A phenylalanine on a helix of DNA-directed RNA polymerase subunit F, from Archaea, lay amid the hydrophobic side chains of an 81-residue minibinder, touched by both its sheet and its helix. Subunit F was the target of the mutations that follow. All structures and binding effects described here were computed, not measured.

Target sequence: MVITEETPITMAEVAALAGDSDREKEIKVFIKKFVKMDAKKAKEMSDELKALDLIKLKDAYIVKIVDFMPEDASELNKVVSEVSLDQEEINKILDVVKKY

Starting binder: GELPEYDVDMESSLAKDENGREFISFVISLRPSGSSIPDAILRLRIFPDGSEEAEKDVRVDPRKVKRNERKDLFLKLLHAF

Co-folded model of the target and the binder:
């Protein structure tokens, strides 16, 4: 199999898109225990993070921030591991996370 | 108490193959803290017709990993496939 397109999506969106097979139900159970946010709120948070206009904050990182909800700089750095965020960028991101 | 610490990581995407077939890609991994290389991976592909594919590569004994809620969730999901 060759993948020609790939767009990061949140776990909340996975739960909304998944169907009703036994294995899909297990995935939904997993997601519900890990993530408290529904797809609508996950979209709102994603849009707010995009609006920060941080060039280092690519879509894949935005999705991981929504999924993991990092509460401090240490947790955020584990989520956004391939870039070096400065303190102002960290503060802006964490301010958005705190709203949700 | 000297069990190694692991992090549970997750990545999900909407993907398309070379035939234009869309699917959900859901990848869960167990990675030693501070490492970029996972010791366990579960790769799930969910297709619109309700079919799914699962691949797993587990190279660590889960009982030798420090327990937490996220690891327990990963093990339950891994057992389901």
């Amino acid at each position: 199999m060759v993948i020609t397109e790939e767009t990061p999506i949140t776990m909340a969106e996975v739960a909304a898109l998944a169907g009703d097979s036994d294995r899909e139900k297990e995935i939904k159970v997993f997601i519900k225990k890990f993530v408290k946010m529904d797809a609508k709120k996950a979209k709102e948070m994603s849009d707010e993070l995009k609006a920060l206009d941080l060039i280092k904050l690519k879509d894949a990182y935005i999705v991981k921030i929504v999924d993991f909800m990092p509460e401090d700089a240490s947790e955020l750095n584990k989520v956004v591991s391939e870039v070096s965020l400065d303190q102002e960028e960290i503060n802006k991101i964490l301010d958005v996370v705190k709203k949700y | 108490g000297e069990l190694p610490e692991y992090d549970v990581d997750m990545e999900s995407s909407l993907a398309k193959d070379e035939n234009g077939r869309e699917f959900i890609s859901f990848v869960i991994s167990l990675r030693p803290s501070g490492s970029s290389i996972p010791d366990a991976i579960l790769r799930l592909r969910i297709f619109p017709d309700g079919s799914e594919e699962a691949e797993k590569d587990v190279r660590v004994d889960p009982r030798k990993v420090k327990r937490n809620e996220r690891k327990d969730l990963f093990l339950k999901l891994l057992h389901a496939f």

That phenylalanine, F30, shared a hydrophobic face with the target's I27 and F34, while the binder's first strand paired with the target's N-terminal segment. Each step made one mutation in the reference, meaning the best design so far, initially the starting binder.

## Step 1: position 18

With E to M at position 18, predicted association with the target was on par with the reference. In this binder loop, glutamate had hydrogen-bonded to the backbone of target V2 through both its backbone and its side chain. Methionine lost the side-chain bond but added packing against target T4, apparently an even trade. The mutation was not kept.

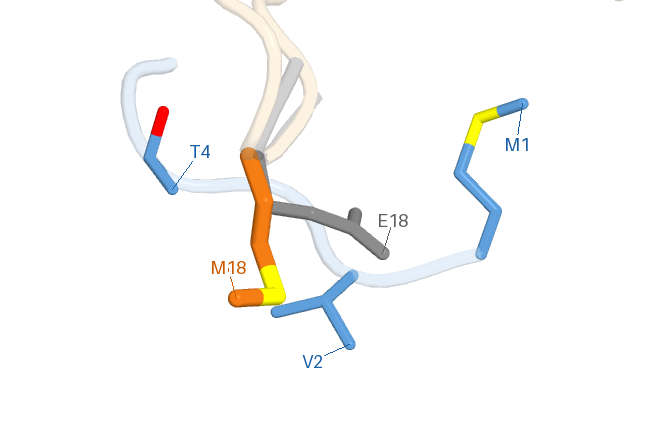
E to M at position 18, with the old side chain in gray, the new one in orange, and target M1, V2 and T4 in blue. Only one of the repeated predictions is pictured each time, with dashes for its possible hydrogen bonds; the text counts only contacts that most of the models share.

## Step 2: position 17

The variant with D to E at position 17 was predicted to perform about as well as the reference. The longer acid, on the first strand, still rested against target M1, but its backbone bond to target T4 disappeared, as did the side-chain bond from binder E18 to target V2. Neither seemed essential, and the reference stood.

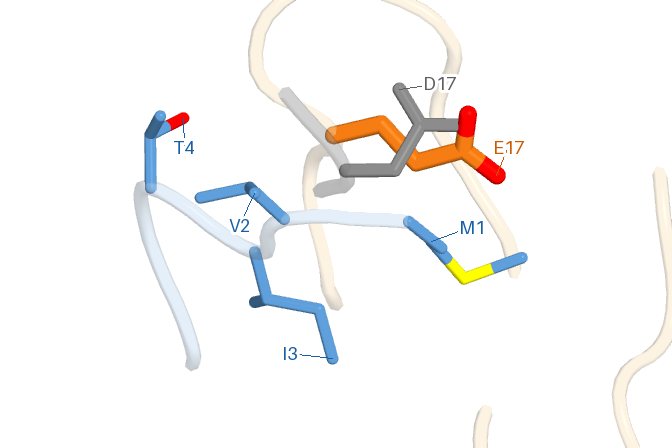
D to E at position 17, beside target M1, V2, I3 and T4.

## Step 3: position 17

Carrying D to T at position 17, the binder formed a modelled interaction that matched the reference. Threonine preserved the contacts with target M1 and T4, suggesting that no negative charge was needed here. Binder E18 again lost its side-chain bond, and binder R45 lost touch with target M1. Aspartate stayed.

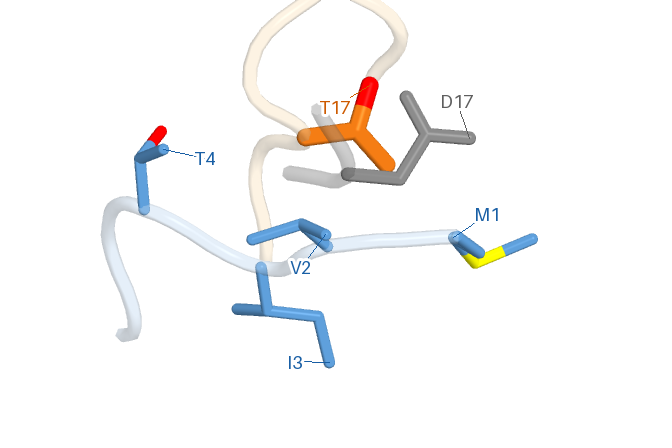
D to T at position 17, with target M1 through T4.

## Step 4: position 81

With F to N at position 81, predicted recognition of the target was poorer than in the reference. The binder's terminal phenylalanine had lain against target R23 and I27, whereas asparagine only grazed R23. Binder L44 and L77 picked up contacts with that arginine, but binder F26 parted from target I31, and the salt bridge from binder D9 to target K64 broke. A small polar amide probably could not replace a ring covering nonpolar surface, so phenylalanine remained.

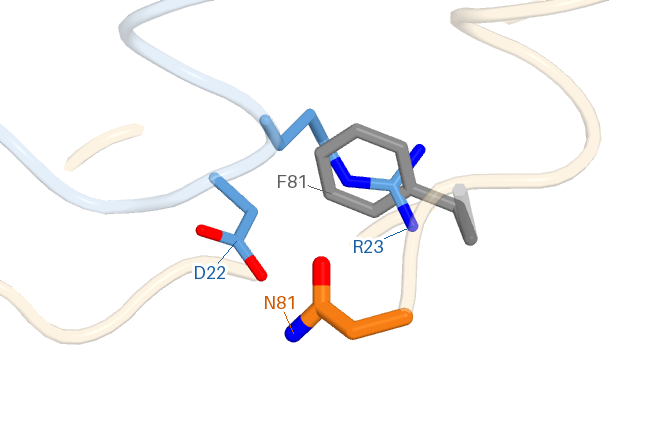
F to N at position 81, near target D22 and R23, with the old binder overlaid on the new pose.

## Step 5: position 12

The model suggested that S to W at position 12 lowered affinity. Serine, on the first strand, had bonded to the backbone of target I9 through its backbone and its hydroxyl. Tryptophan kept the backbone bond and reached target M11, V14 and I27, but binder F26 lost target M11, binder M10 lost target F68, and the binder's D9 salt bridge opened. The bulky ring may have crowded an already occupied space. It was discarded.

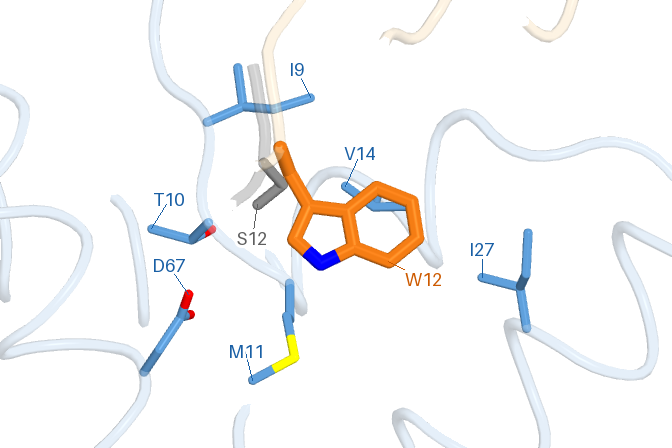
S to W at position 12, among target I9, M11, V14 and I27.

## Step 6: position 18

For the binder carrying E to N at position 18, computed association was level with the reference. Asparagine reproduced glutamate's hydrogen bonds and packing with target V2, as a neutral amide can, so the charge appeared unimportant. The reference was unchanged.

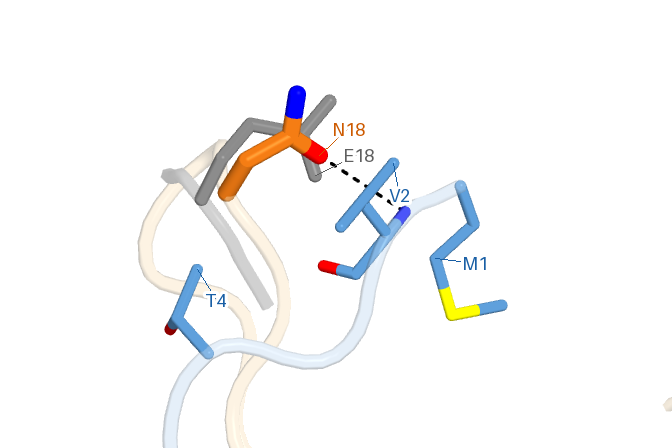
E to N at position 18, with target M1, V2 and T4.

## Step 7: position 52

Against the target, the variant with E to V at position 52 was predicted to perform better than the reference. Glutamate, on the fourth strand, had hydrogen-bonded to target S21 and leaned on R23. Valine gave up that bond, kept R23 and reached target I27. Elsewhere, the backbone of binder G50 took up a bond to target S21, and binder D7 formed a salt bridge with target K78. Valine suits strands, and it plausibly helped by extending the hydrophobic cover over I27. This variant became the reference.

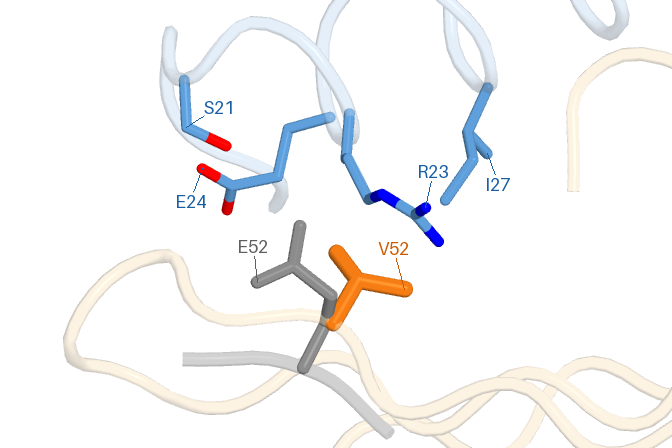
E to V at position 52, facing target S21, R23, E24 and I27.

## Step 8: position 12

Carrying S to A at position 12, the binder matched the new reference in predicted interaction strength. Alanine kept the backbone pairing with target I9 and replaced the hydroxyl's bond with packing. The salt bridges of binder D7 and D9 were lost, along with binder M10's contact with target F68, while binder V8 and L77 gained packing. Taken with the tryptophan result, this suggested that small size mattered more than the hydroxyl. Serine was retained.

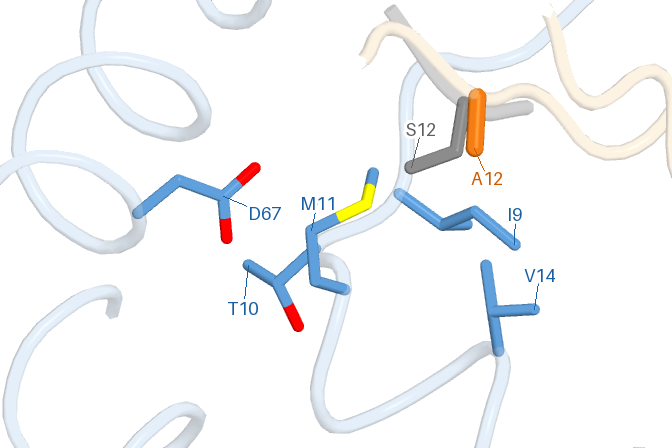
S to A at position 12, near target I9, T10, M11 and V14.

## Step 9: position 11

With E to Q at position 11, modelled recognition was about equal to that of the reference. This first-strand glutamate had formed a salt bridge with target K64, which neutral glutamine scarcely reached. Water often competes well for charged groups, which may explain why the loss cost so little. The mutation was not carried forward.

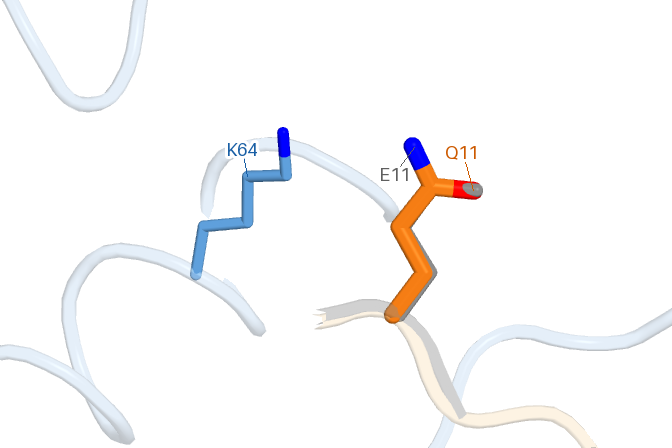
E to Q at position 11, beside target K64.

## Step 10: position 18

The model suggested that E to D at position 18 left affinity where it was. The shorter acid made the same contacts with target V2, although binder K16 lost its salt bridge to target E5. Every residue tried here preserved the backbone pairing, probably the more important feature. Glutamate stayed.

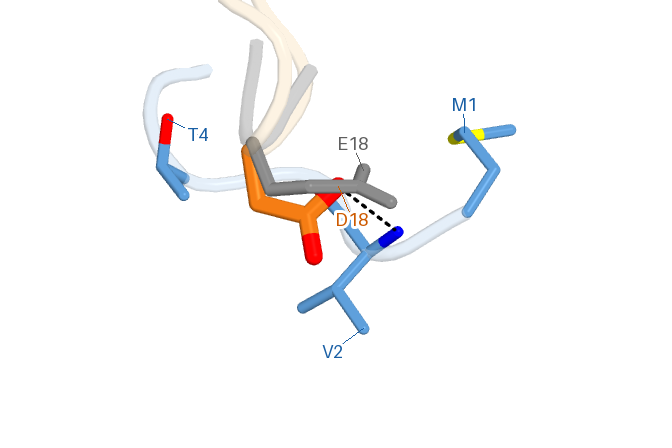
E to D at position 18, alongside target M1, V2 and T4.

## Step 11: position 77

For the binder with L to F at position 77, predicted association was comparable to the reference. In the reference, this helix leucine touched target F30, and phenylalanine reached I27 as well. The added contact brought no clear benefit, perhaps because other binder residues already covered I27. Leucine was kept.

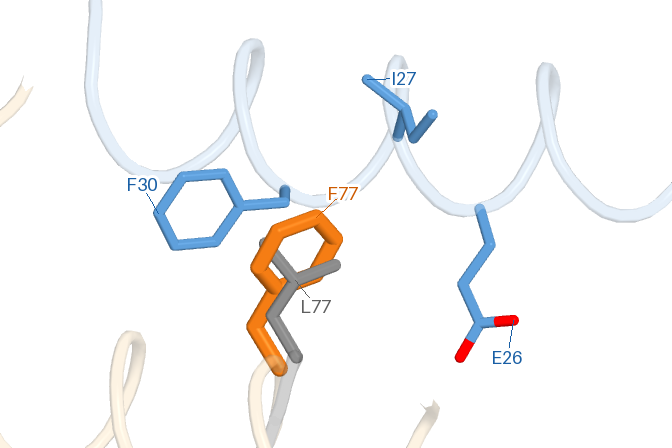
L to F at position 77, against target E26, I27 and F30.

## Step 12: position 13

The variant with S to R at position 13 performed on par with the reference in the model. On the first strand, arginine lost serine's hydrogen bond to target E6 and lay along E6 and T7 without forming a salt bridge. Nearby opposite charges do not always pair. Binder S12 also exchanged its hydroxyl bond to target I9 for packing. The reference held.

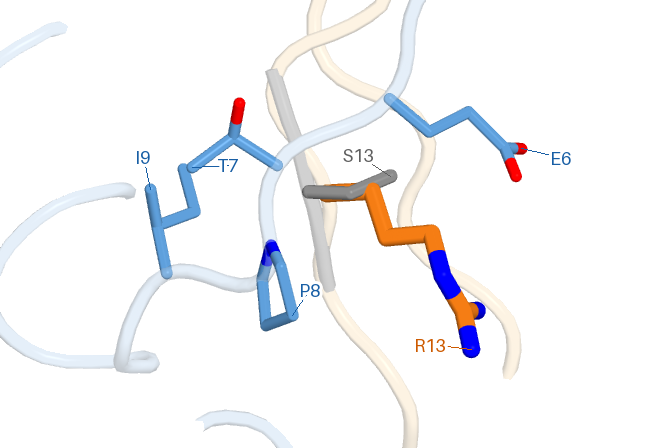
S to R at position 13, with target E6, T7, P8 and I9.

## Step 13: position 73

Carrying L to I at position 73, the binder formed a weaker predicted interaction than the reference. Both isomers touched target F30, K33 and F34, so the direct contacts did not explain the drop. Binder R70 lost its hydrogen bond to the backbone of target F68, and the salt bridges of binder D7 and D9 opened, though step 8 had tolerated losing those bridges. Isoleucine branches close to the backbone and may have sat less comfortably in the binder's helix. Leucine remained.

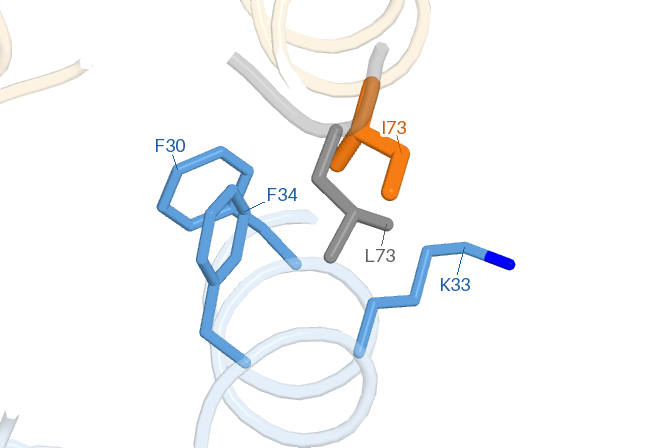
L to I at position 73, against target F30, K33 and F34.

## Step 14: position 50

With G to Y at position 50, computed recognition was poorer than in the reference. Tyrosine kept the backbone bond from the fourth strand to target S21 and added packing on target G19 and E24, so the contacts offered no obvious cause. Glycine may have allowed a backbone shape or close approach that a large residue strained. The mutation was dropped.

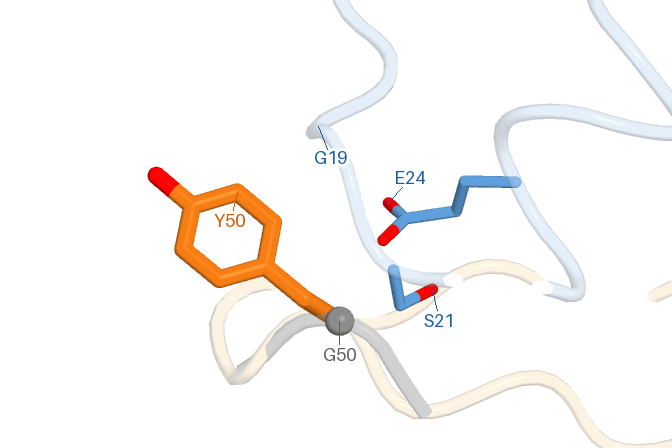
G to Y at position 50, near target G19, S21 and E24.

## Step 15: position 13

According to the model, S to H at position 13 left affinity essentially unchanged. Histidine traded the hydrogen bond to target E6 for broader packing along E6, T7 and P8, and binder S12 changed its contacts as in step 12. The position seemed tolerant of larger polar side chains, and serine stayed.

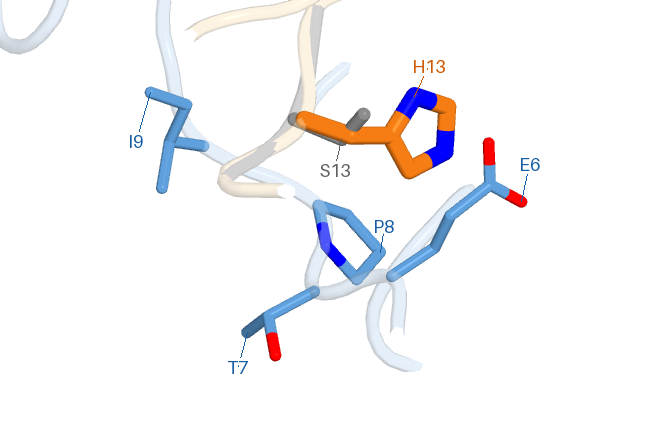
S to H at position 13, along target E6, T7, P8 and I9.

## Step 16: position 16

For the binder carrying K to N at position 16, expected association was on par with the reference. Asparagine lost lysine's packing and salt bridge with target E5 but kept the backbone bonds to T4 and E5, while binder F47 gained contact with target M1. The first strand again appeared to rely mainly on its backbone. Lysine was retained.

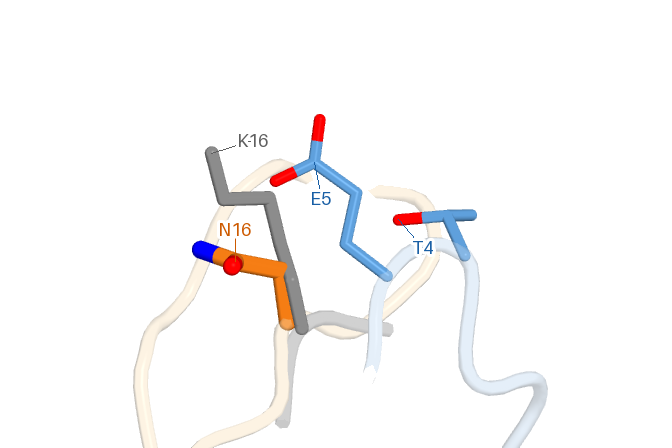
K to N at position 16, beside target T4 and E5.

## Step 17: position 10

The variant with M to V at position 10 was predicted to outperform the reference. From the first strand, valine touched the same target residues as methionine: M11, F30, F34 and F68. The only new contact was between binder F26 and target V14. Valine is more compact, less flexible and more inclined to form strands, so it may have steadied the strand and let the sheet settle against the target. This variant became the reference.

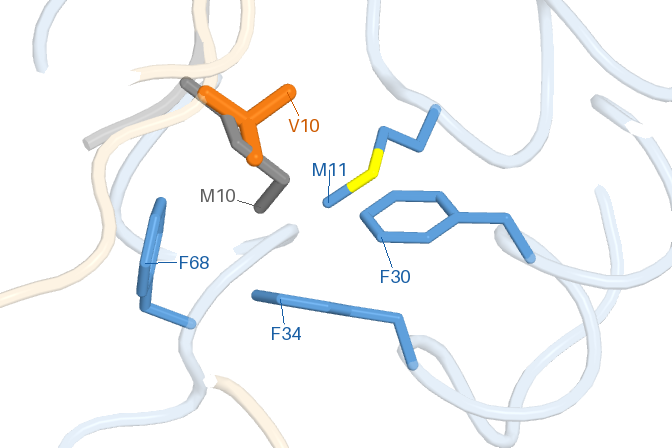
M to V at position 10, among target M11, F30, F34 and F68.

## Step 18: position 23

Carrying F to L at position 23, the binder formed a modelled interaction about as strong as that of the reference. Leucine, on the second strand, covered target M1 and I3 as phenylalanine had, suggesting that a ring was unnecessary. Binder A15 and F47 gained contacts with the same segment, while binder K16 lost its salt bridge. The mutation was not adopted.

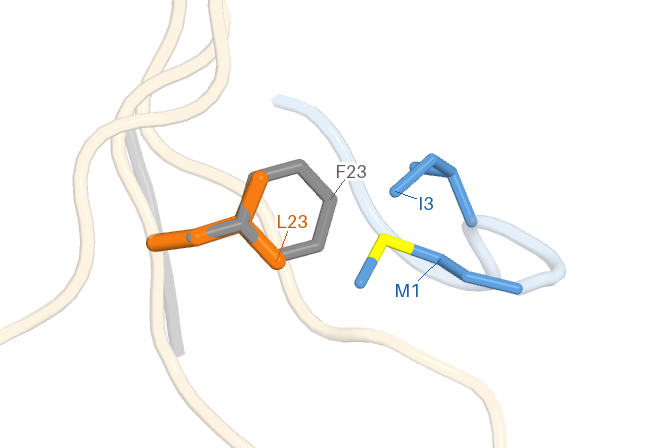
F to L at position 23, against target M1 and I3.

## The resulting design

The best design overall combined E to V at position 52 with M to V at position 10. Its predicted binding was far better than that of the start, and its interface was modelled with confidence.

Final binder: GELPEYDVDVESSLAKDENGREFISFVISLRPSGSSIPDAILRLRIFPDGSVEAEKDVRVDPRKVKRNERKDLFLKLLHAF

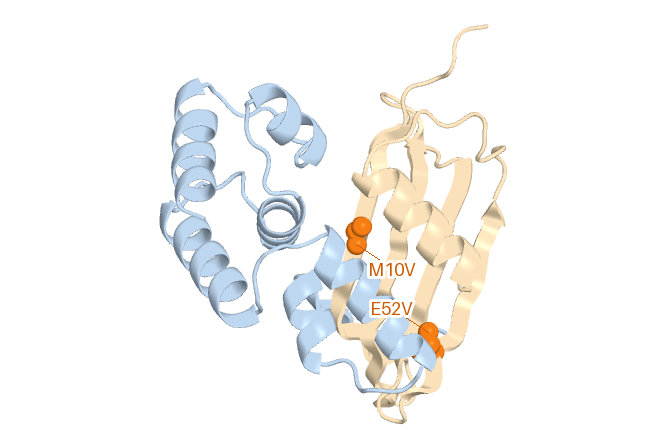
The final complex, with the target in pale blue, the binder in pale orange and the side chains that differ from the start as orange spheres.

## What the target wanted

The predictions favored well-fitted hydrophobic side chains over the target's M11, I27, F30 and F34. On the binder, that meant valine at strand positions 10 and 52, leucine at 73, phenylalanine at 81, and either leucine or phenylalanine at 77. Binder F26 also packed into this patch, though it was never varied.

Along the target's N-terminal segment, backbone pairing through binder positions 12, 14, 16 and 18 persisted throughout. The substitutions tried at binder positions 11, 13, 16, 17, 18 and 23 made little predicted difference, and individual salt bridges appeared dispensable.

The predictions also favored keeping binder position 12 small, as serine or alanine, and position 50 as glycine. They disfavored a bulky aromatic at either site, isoleucine at 73 and a small polar residue at 81. Touching more of the target was not enough to improve a design, and how well a side chain fitted its space and its backbone seemed to matter more.